# An Antibody Fv on a Phosphopantetheine Attachment Site: A Study in Substitutions

## The target and its site

The target is a phosphopantetheine attachment site domain from Selenomonadaceae; the sequence shown may be one domain of a longer protein. Domains of this family typically carry a phosphopantetheine arm that holds intermediates as a thioester.

Target sequence: MDSYKEKVKELIHDIEEYEDFEDDTDLLQKGIMKSLCFMYVVTELEHEYGFTFPEDELDIKNFDTVEHIAKLVKSLVDSK

The binder is an antibody Fv, a heavy-chain variable domain (HC) paired with a light-chain variable domain (LC). Residues are numbered sequentially along each chain shown, not by an antibody scheme.

Starting binder, HC and LC: VH: EVQLQQSGPELVKPGASVKMSCKASGYSSTSRVMHWVKQKPGQGLEWIGYINTYTGDTKYNEKFKGKATLTSDKSSSTAYMELSSLTSEDSAVYYCARLSIKNYWGQGTLVTVSA VL: DIVMTQSPATLSVTPGDRVSLSCRASQSIGNLLHWYRQKSHESPRLLIKYASRPASGIPSRFSGSGSGSDFTLSINSVEPEDVGVYYCQNYRIGNTTFGSGTKLEIK

This is the structural model for those sequences.
């Protein structure tokens, strides 16, 4: 779990370099998780972990916190 | 810095099989996916597939199902590709690669299939 | 599968020329396109990621543009070291495909 969270934070910081947040910070409300960051994070997670997000999971509302994103990635990796 | 070291060239006969290796060293702890790419002499790049080196899960280009088999040994940080039932069409350089934005390629393994 | 079509197949130029290389995807891929250069007897090298973002250490003469299905790699002043074959790549994880390549030569 912690490695997933660290990767998610790294990817968000690739786009939002100076933002500071916690694992449970609402990234949508703070304006950190916008469309550019969302598409980047989705794409790079797929390449890093070797899966494709199902279309019903490709909703920016599911990317509201580092913790939720990390849990979603772990779930998709584990379901193989 | 990640380095991908591939096994040496292979000269093999039609109908045989060959297994090549790709050993990762340096910083590679975040990426779990290793891709394989074929390049026939003087021709373009052709994606074969990938392996998740943690889970062993694979994804193949349909063209290479039954031709290529991808495996890995997590403890040695080594990915393998086996090519079966070799023909002259399999003569090529084969690359392993990390194809994320941290992009790294091995040096390639030359396979020559000759009677 | 998504087919990546590159043109021209060969481009012969003089050092200092401004050149453009075309890549077309058979379906929209958004900005999920990478450009590589492969020199003779070497592995491919990433030049441009996400259609327009230079990779680390890439000279500023290289730039990329386009989105959807039509993409361009530009070299604003070709140098002799730029000789090689240029490939575009569909960056989707499960459907990665490469274009046929554009060979760049010096006259």
């Amino acid at each position: 779990m912690d490695s997933y969270k660290e990767k998610v934070k790294e990817l968000i910081h690739d786009i939002e370099e100076y933002e500071d947040f916690e694992d449970d910070t609402d990234l949508l409300q703070k304006g950190i998780m916008k469309s550019l960051c969302f598409m980047y994070v989705v794409t790079e997670l797929e390449h890093e972990y070797g899966f494709t997000f199902p279309e019903d999971e490709l909703d920016i509302k599911n990317f509201d916190t580092v913790e939720h994103i990390a849990k979603l990635v772990k779930s998709l990796v584990d379901s193989k | 810095e990640v380095q991908l070291q591939q096994s040496g060239p292979e000269l093999v006969k039609p109908g045989a099989s060959v297994k090549m290796s790709c050993k990762a060293s340096g910083y590679s702890s975040t990426s779990r996916v290793m891709h394989w790419v074929k390049q026939k002499p003087g021709q373009g790049l052709e994606w074969i597939g990938y392996i998740n080196t943690y889970t062993g899960d694979t994804k193949y280009n349909e063209k290479f199902k039954g031709k290529a088999t991808l495996t890995s040994d997590k403890s040695s940080s080594t990915a393998y590709m086996e090519l079966s039932s070799l023909t002259s069409e399999d003569s090529a350089v084969y690359y392993c690669a990390r194809l994320s934005i941290k992009n790294y390629w091995g040096q390639g393994t030359l396979v020559t299939v000759s009677a | 599968d998504i087919v990546m079509t590159q043109s021209p197949a060969t481009l012969s130029v003089t050092p200092g020329d401004r050149v453009s290389l075309s890549c077309r995807a058979s379906q929209s891929i958004g900005n999920l396109l990478h450009w590589y250069r492969q020199k003779s007897h070497e592995s491919p090298r990433l030049l441009i990621k996400y259609a327009s973002r230079p990779a680390s250490g890439i000279p500023s003469r290289f730039s990329g543009s386009g989105s959807g299905s039509d993409f361009t790699l530009s070299i604003n002043s070709v140098e002799p070291e730029d000789v090689g074959v240029y490939y575009c790549q569909n960056y989707r994880i499960g459907n990665t495909t490469f274009g046929s390549g554009t060979k760049l030569e010096i006259k």

The structures and the binding outcomes below are all computed; no measured affinity supports them, and whether any of these designs really binds is unknown.

The modelled site is largely helical and rich in acid. Target Glu10, Glu44 and Glu48 offer negative charge, Tyr40, Thr43, His47 and Tyr49 offer surfaces to lean against, and Lys80 adds a positive charge in a loop. In the starting design, LC Tyr50 and LC Tyr91 both hydrogen-bond to target Glu44. HC Lys102 forms a salt bridge with target Glu10, HC Ile101 rests on target Tyr40 and Glu44, and HC Asn52 hydrogen-bonds to the backbone of target Tyr49. This design is the first baseline. Each trial modifies the current baseline, which changes only when a variant is predicted to do better.

## Trial 1: leucine in place of LC Arg92

This substitution in CDR-L3 exchanges a long, positively charged side chain for a neutral, greasy one. Judged against the baseline, the variant's predicted hold on the target is neither firmer nor looser, so the baseline keeps Arg92.

Arg92 makes only a glancing contact with target His47, and Leu92 does the same. The arginine's charge has no modelled partner on the target, which probably explains why losing it costs so little.

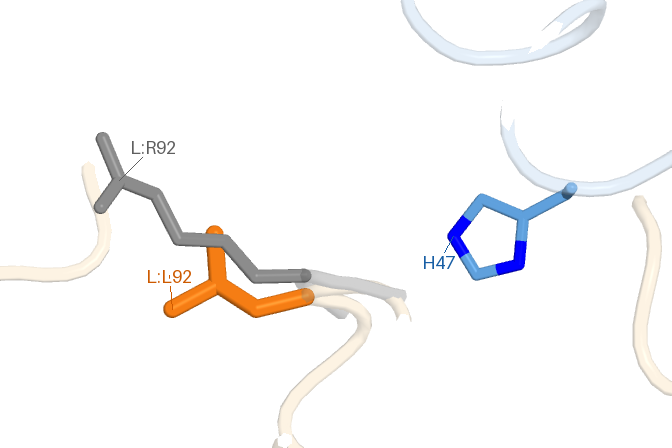
Leucine in place of LC Arg92, near target His47; the old side chain is gray, the new one orange and the target's residues blue. The close-ups each come from a single predicted structure, whose polar contacts are dashed; the text follows the consensus of the predictions, so the two can differ.

## Trial 2: asparagine in place of HC Thr55

Position 55 lies in CDR-H2. Taken on its own, asparagine here appears to favor binding, by a plain margin in the prediction. The variant becomes the new baseline.

Thr55 has no lasting contact with the target, whereas Asn55 reaches target Val77, though only lightly. The longer, more polar amide may suit this edge of the site better, but so faint a contact does not fully account for the gain.

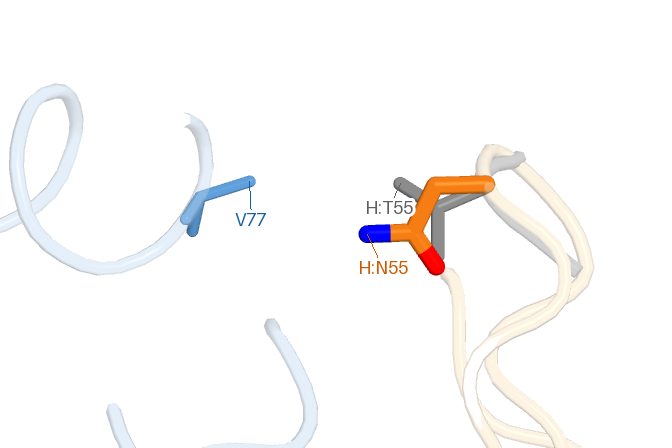
Asparagine in place of HC Thr55, near target Val77.

## Trial 3: tyrosine in place of HC Val33

Swapped into the baseline, which now carries HC Asn55, this CDR-H1 substitution severely impairs predicted binding to the target. Val33 stays.

Val33 is a compact side chain resting against target Tyr49. With Tyr33 the model no longer settles on a reliable placement, so there are no new contacts to compare. The likeliest reason is size: a bulky aromatic ring replaces a small side chain at a point of close contact.

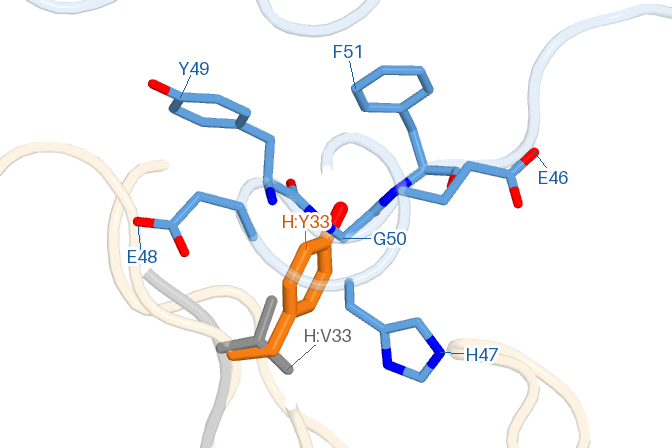
Tyrosine in place of HC Val33, laid onto the earlier design's pose, with target residues Glu46 to Phe51.

## Trial 4: methionine in place of LC Leu32

Carrying methionine at this CDR-L1 position, the binder forms a predicted interaction with the target that is weaker than that of the baseline. Leu32 is retained.

The contacts point the other way. Leu32 only grazes target Thr43, while Met32 rests against it more fully, and the backbone of HC Ile101 gains a hydrogen bond to target Glu44. Nothing in these contacts explains the loss. Methionine's greater flexibility may carry a cost that a contact list does not show.

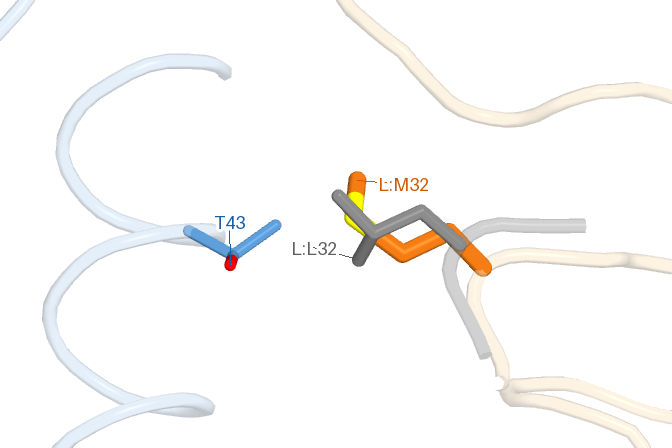
Methionine in place of LC Leu32, near target Thr43.

## Trial 5: arginine in place of LC Ile93

Following this substitution in CDR-L3, predicted binding to the target is greatly reduced. The baseline keeps Ile93.

Ile93 lies against target Glu46 and His47. With Arg93 the model finds no dependable arrangement of the complex, so the fate of those contacts is unknown. A long, charged side chain in place of a compact, greasy one is probably hard to accommodate here, even with an acidic residue nearby.

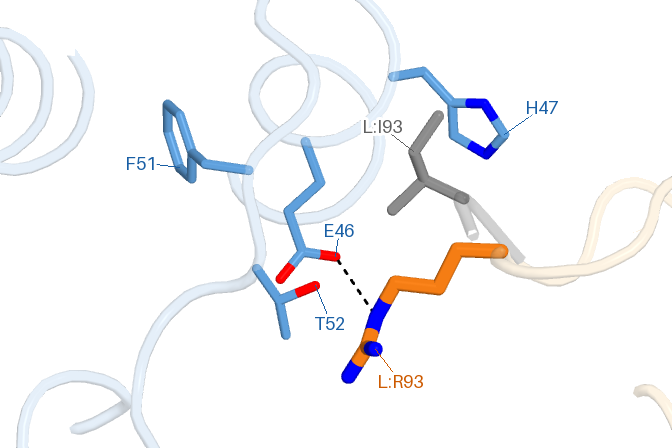
Arginine in place of LC Ile93, with target Glu46, His47, Phe51 and Thr52.

## Trial 6: asparagine in place of HC Ile101

Position 101 lies in CDR-H3. Judged against the baseline, the variant's predicted hold on the target is much firmer, and it becomes the new baseline.

Ile101 offers only greasy contact, against target Tyr40 and Glu44. Asn101 hydrogen-bonds with target Lys7, Glu10 and Asp14, touches Leu11 and Glu44, and makes a backbone hydrogen bond to Glu44. The change has a price: HC Lys102 loses its salt bridge with Glu10, and HC Arg32 loses a backbone hydrogen bond with Glu48 while gaining contact with Tyr4. The likely reason for the net gain is polarity, since an amide can hydrogen-bond within a charged cluster and isoleucine's side chain cannot.

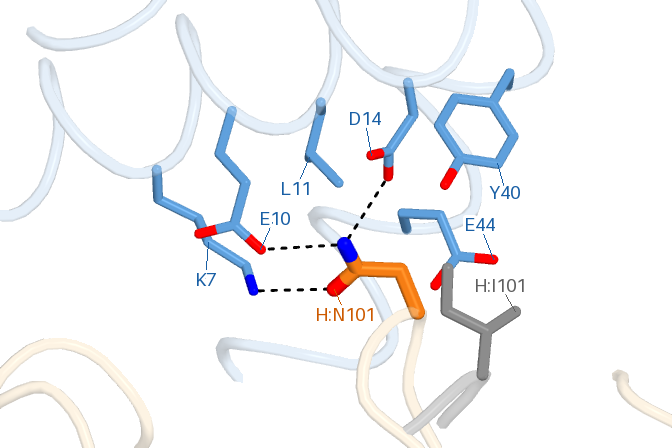
Asparagine in place of HC Ile101, among target Lys7, Glu10, Leu11, Asp14, Tyr40 and Glu44.

## Trial 7: phenylalanine in place of HC Tyr27, with alanine in place of HC Tyr50

Taken together, these substitutions in CDR-H1 and CDR-H2 appear to disfavor binding strongly in the prediction. The baseline, now carrying HC Asn55 and Asn101, is unchanged.

Tyr27 has no settled contact with the target, while Tyr50 lies against target Gly50. The model gives no trustworthy pose for the double variant. Alanine removes the whole aromatic ring at position 50, which may matter more than the loss of one hydroxyl at position 27, but the two effects are not separated here.

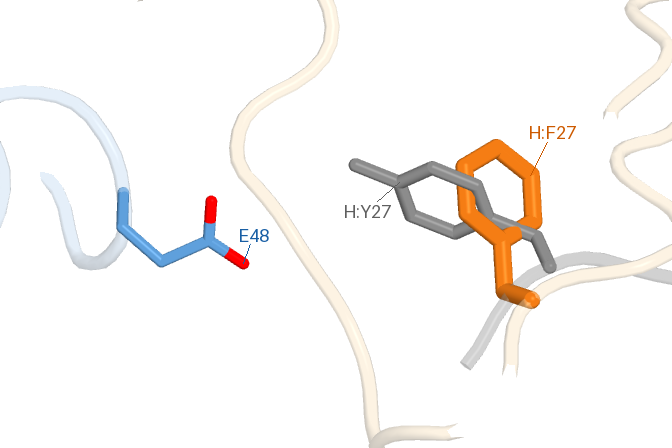
Phenylalanine in place of HC Tyr27, laid onto the earlier design's pose, near target Glu48.

## Trial 8: glutamate in place of HC Asp57

Swapped into the baseline, this CDR-H2 substitution does not alter predicted binding to the target. Asp57 stays.

Asp57 makes slight contact with target Lys80, and the longer Glu57 forms a salt bridge with it. Both side chains carry the same negative charge beside the same lysine, so the extra reach may add little.

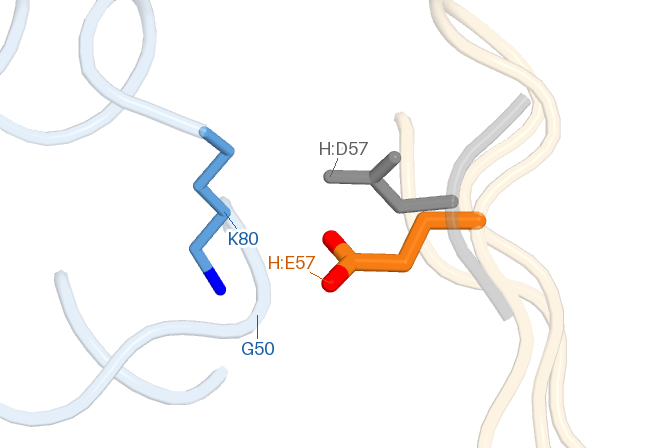
Glutamate in place of HC Asp57, near target Gly50 and Lys80.

## Trial 9: glycine in place of HC Asp57, with aspartate in place of LC Tyr91

Carrying both substitutions, the binder forms a predicted interaction with the target that is far weaker than that of the baseline, which therefore stands.

Asp57 lightly touches target Lys80. Tyr91 does much more: it lies against target Thr43, Glu44 and His47, hydrogen-bonds to Glu44, and makes a backbone hydrogen bond to His47. The double variant has no reliable pose. Aspartate would bring negative charge towards Glu44 in place of an aromatic ring, a plausible source of trouble, though the pair cannot be untangled.

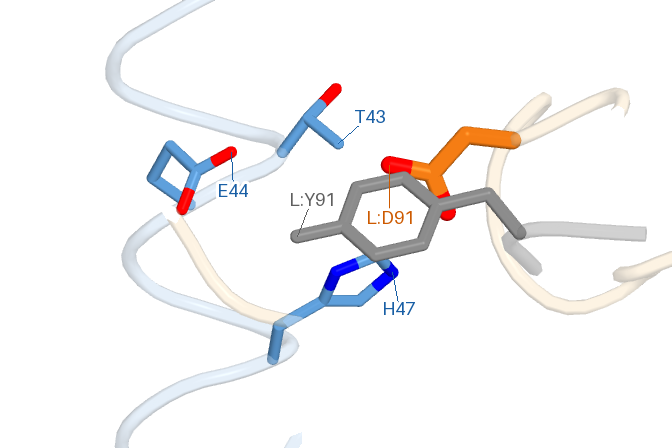
Aspartate in place of LC Tyr91, near target Thr43, Glu44 and His47.

## Trial 10: threonine in place of HC Val33

Following this substitution in CDR-H1, predicted binding to the target is unaltered. The baseline keeps Val33.

Val33 now leans on target Glu48 and Tyr49. The side chain of Thr33 hydrogen-bonds to the backbone of target His47, Glu48 and Gly50, and its own backbone pairs with that of Glu48. Meanwhile HC Arg32 loses its contact with Tyr4, which may offset part of the gain. Threonine is close to valine in size, consistent with its being tolerated where tyrosine is not.

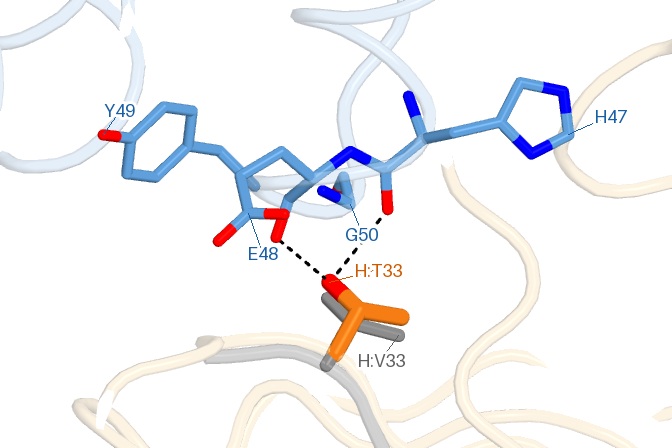
Threonine in place of HC Val33, with target His47, Glu48, Tyr49 and Gly50.

## Trial 11: glycine in place of HC Leu99, with leucine in place of LC Tyr50

Judged against the baseline, the predicted hold of this double variant, altered in CDR-H3 and CDR-L2, is much looser. Neither substitution is carried forward.

HC Leu99 has only marginal contact with target His47, and Gly99 has little more. LC Tyr50 touches target Tyr40 and Thr43 and hydrogen-bonds to Glu44; Leu50 keeps only Tyr40. HC Tyr50 also loses its contact with Gly50. New contacts appear elsewhere, including a salt bridge from LC Lys49 to target Asp14, but they do not rescue the prediction. Leucine has no hydroxyl with which to replace the bond to Glu44, a likely contributor, though glycine's share remains unknown.

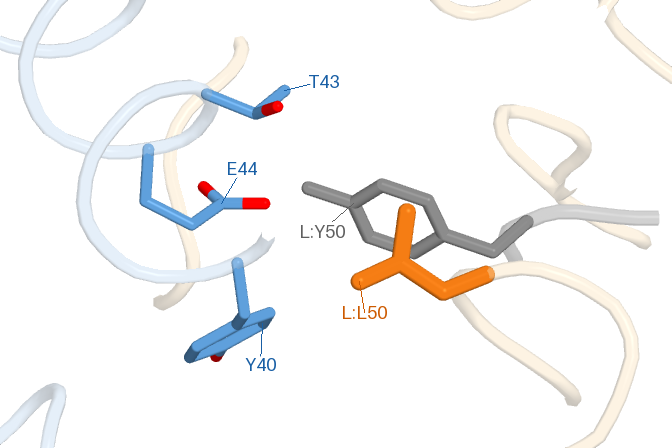
Leucine in place of LC Tyr50, near target Tyr40, Thr43 and Glu44.

## Trial 12: threonine in place of HC Asn101

Taken on its own, this CDR-H3 substitution appears to disfavor binding, by a plain margin in the prediction. Asn101 remains in the baseline.

Thr101 keeps the backbone hydrogen bond to target Glu44 and the contact with that residue. It loses the hydrogen bonds with Lys7, Glu10 and Asp14, along with the contact with Leu11. Threonine is polar but shorter and has no amide, so it probably cannot serve so many partners at once.

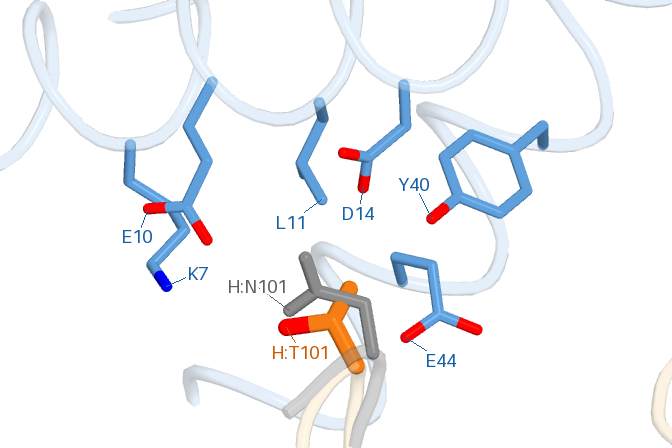
Threonine in place of HC Asn101, among target Lys7, Glu10, Leu11, Asp14, Tyr40 and Glu44.

## Trial 13: tyrosine in place of HC Arg32, with glutamine in place of LC Ile93

Swapped into the baseline together, these changes in CDR-H1 and CDR-L3 plainly boost predicted binding to the target. Both are carried forward in the new baseline.

The altered residues themselves lose contact. Arg32 hydrogen-bonds to target Tyr4 and lies against Tyr4 and Tyr49, whereas Tyr32 only brushes Glu48 and Tyr49. Ile93 rests on Glu46 and His47, whereas Gln93 just meets His47. Next door, however, HC Ser31 gains a hydrogen bond to Tyr4 and contact with Tyr4 and Tyr49. That may compensate for the arginine, but it does not show which substitution brings the benefit.

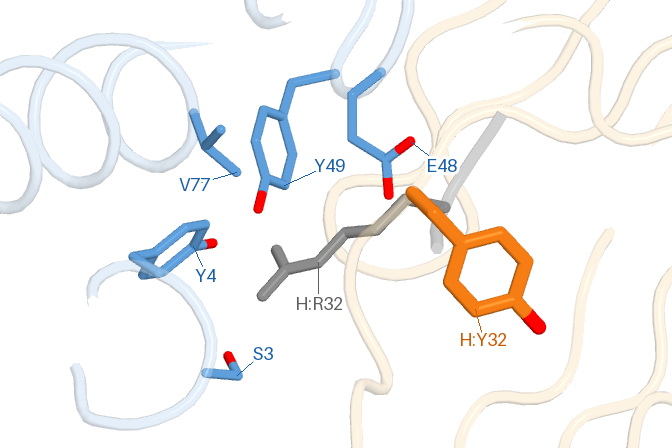
Tyrosine in place of HC Arg32, near target Ser3, Tyr4, Glu48, Tyr49 and Val77.

## Trial 14: histidine in place of HC Ser100

Carrying histidine at this CDR-H3 position, the binder forms a predicted interaction with the target that is far weaker than that of the baseline. Ser100 stays.

Ser100 touches target His47 and Glu48 and hydrogen-bonds to Glu48. His100 keeps all of this and adds a hydrogen bond to the backbone of His47. The contacts therefore do not explain the loss; strain from fitting a larger ring into a serine's place is one possibility.

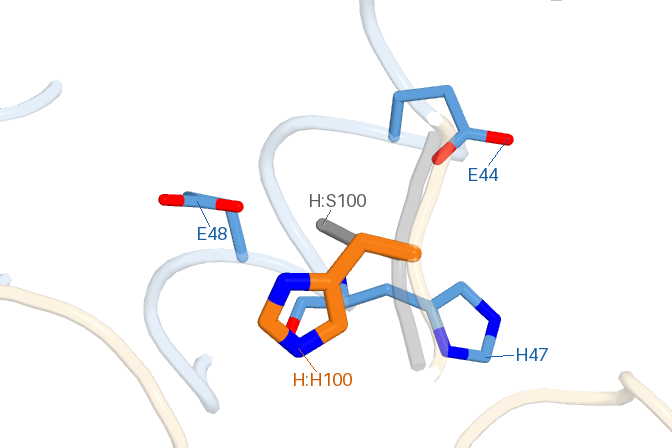
Histidine in place of HC Ser100, near target Glu44, His47 and Glu48.

## Trial 15: aspartate in place of HC Ser100, with aspartate in place of LC Tyr91

Following these two CDR3 substitutions, predicted binding to the target is greatly reduced. The baseline is unchanged.

Ser100 hydrogen-bonds to target Glu48, and Tyr91 to Glu44. The double variant yields no dependable pose. Both aspartates would place negative charge near acidic target residues, so repulsion is a reasonable inference, but the share due to each is unknown.

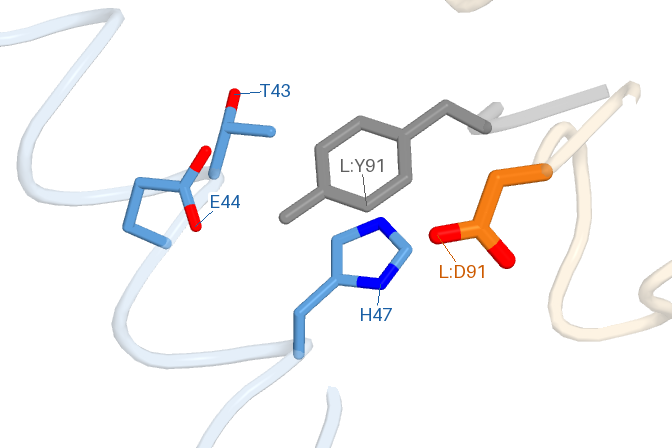
Aspartate in place of LC Tyr91, laid onto the earlier design's pose, near target Thr43, Glu44 and His47.

## The final design

The best design overall is the baseline set by HC Tyr32 and LC Gln93, which also carries HC Asn55 and HC Asn101. Its binding is predicted to be far stronger than that of the starting design.

Final binder, HC and LC: VH: EVQLQQSGPELVKPGASVKMSCKASGYSSTSYVMHWVKQKPGQGLEWIGYINTYNGDTKYNEKFKGKATLTSDKSSSTAYMELSSLTSEDSAVYYCARLSNKNYWGQGTLVTVSA VL: DIVMTQSPATLSVTPGDRVSLSCRASQSIGNLLHWYRQKSHESPRLLIKYASRPASGIPSRFSGSGSGSDFTLSINSVEPEDVGVYYCQNYRQGNTTFGSGTKLEIK

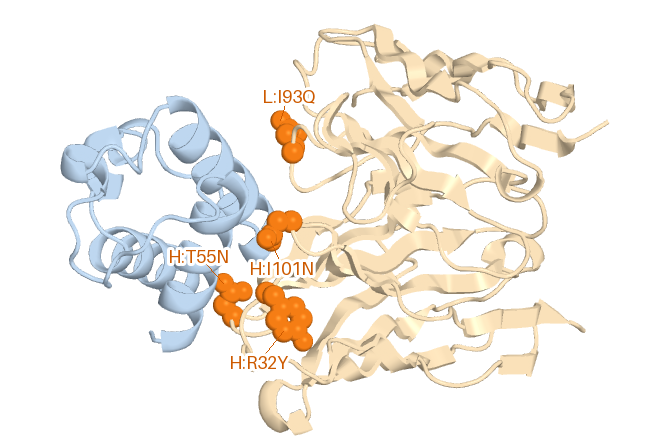
The whole final complex, with the target pale blue, the binder pale orange and the side chains that differ from the start shown as orange spheres.

## What this target wants from a binder

The predictions favor a binder that answers an acidic, helical surface with neutral, hydrogen-bonding side chains. HC position 101 is the clearest case: asparagine, in contact with target Lys7, Glu10, Leu11, Asp14 and Glu44, is preferred to both isoleucine and threonine.

Around target Glu44, the modelled interface relies on tyrosines at LC 50 and LC 91. Leucine at the first and aspartate at the second appear only in poorly predicted pairs, so keeping the tyrosines is sensible rather than proven. At HC 100, a small serine beside Glu48 is favored; histidine fares far worse, and aspartate is suspect.

HC 33 calls for a compact side chain, with valine and threonine equivalent and tyrosine strongly disfavored. In CDR-H2, asparagine at HC 55 helps, and in the final model it bonds to the backbone of target Val77. An acid at HC 57 suits Lys80, with aspartate and glutamate predicted to be equivalent.

LC 93 should avoid arginine; glutamine is acceptable there, at least alongside HC Tyr32. LC 32 favors leucine over methionine, while LC 92 is indifferent to the one change tried. The broader caution is that added contacts do not guarantee a better prediction: size, charge and fit count as well.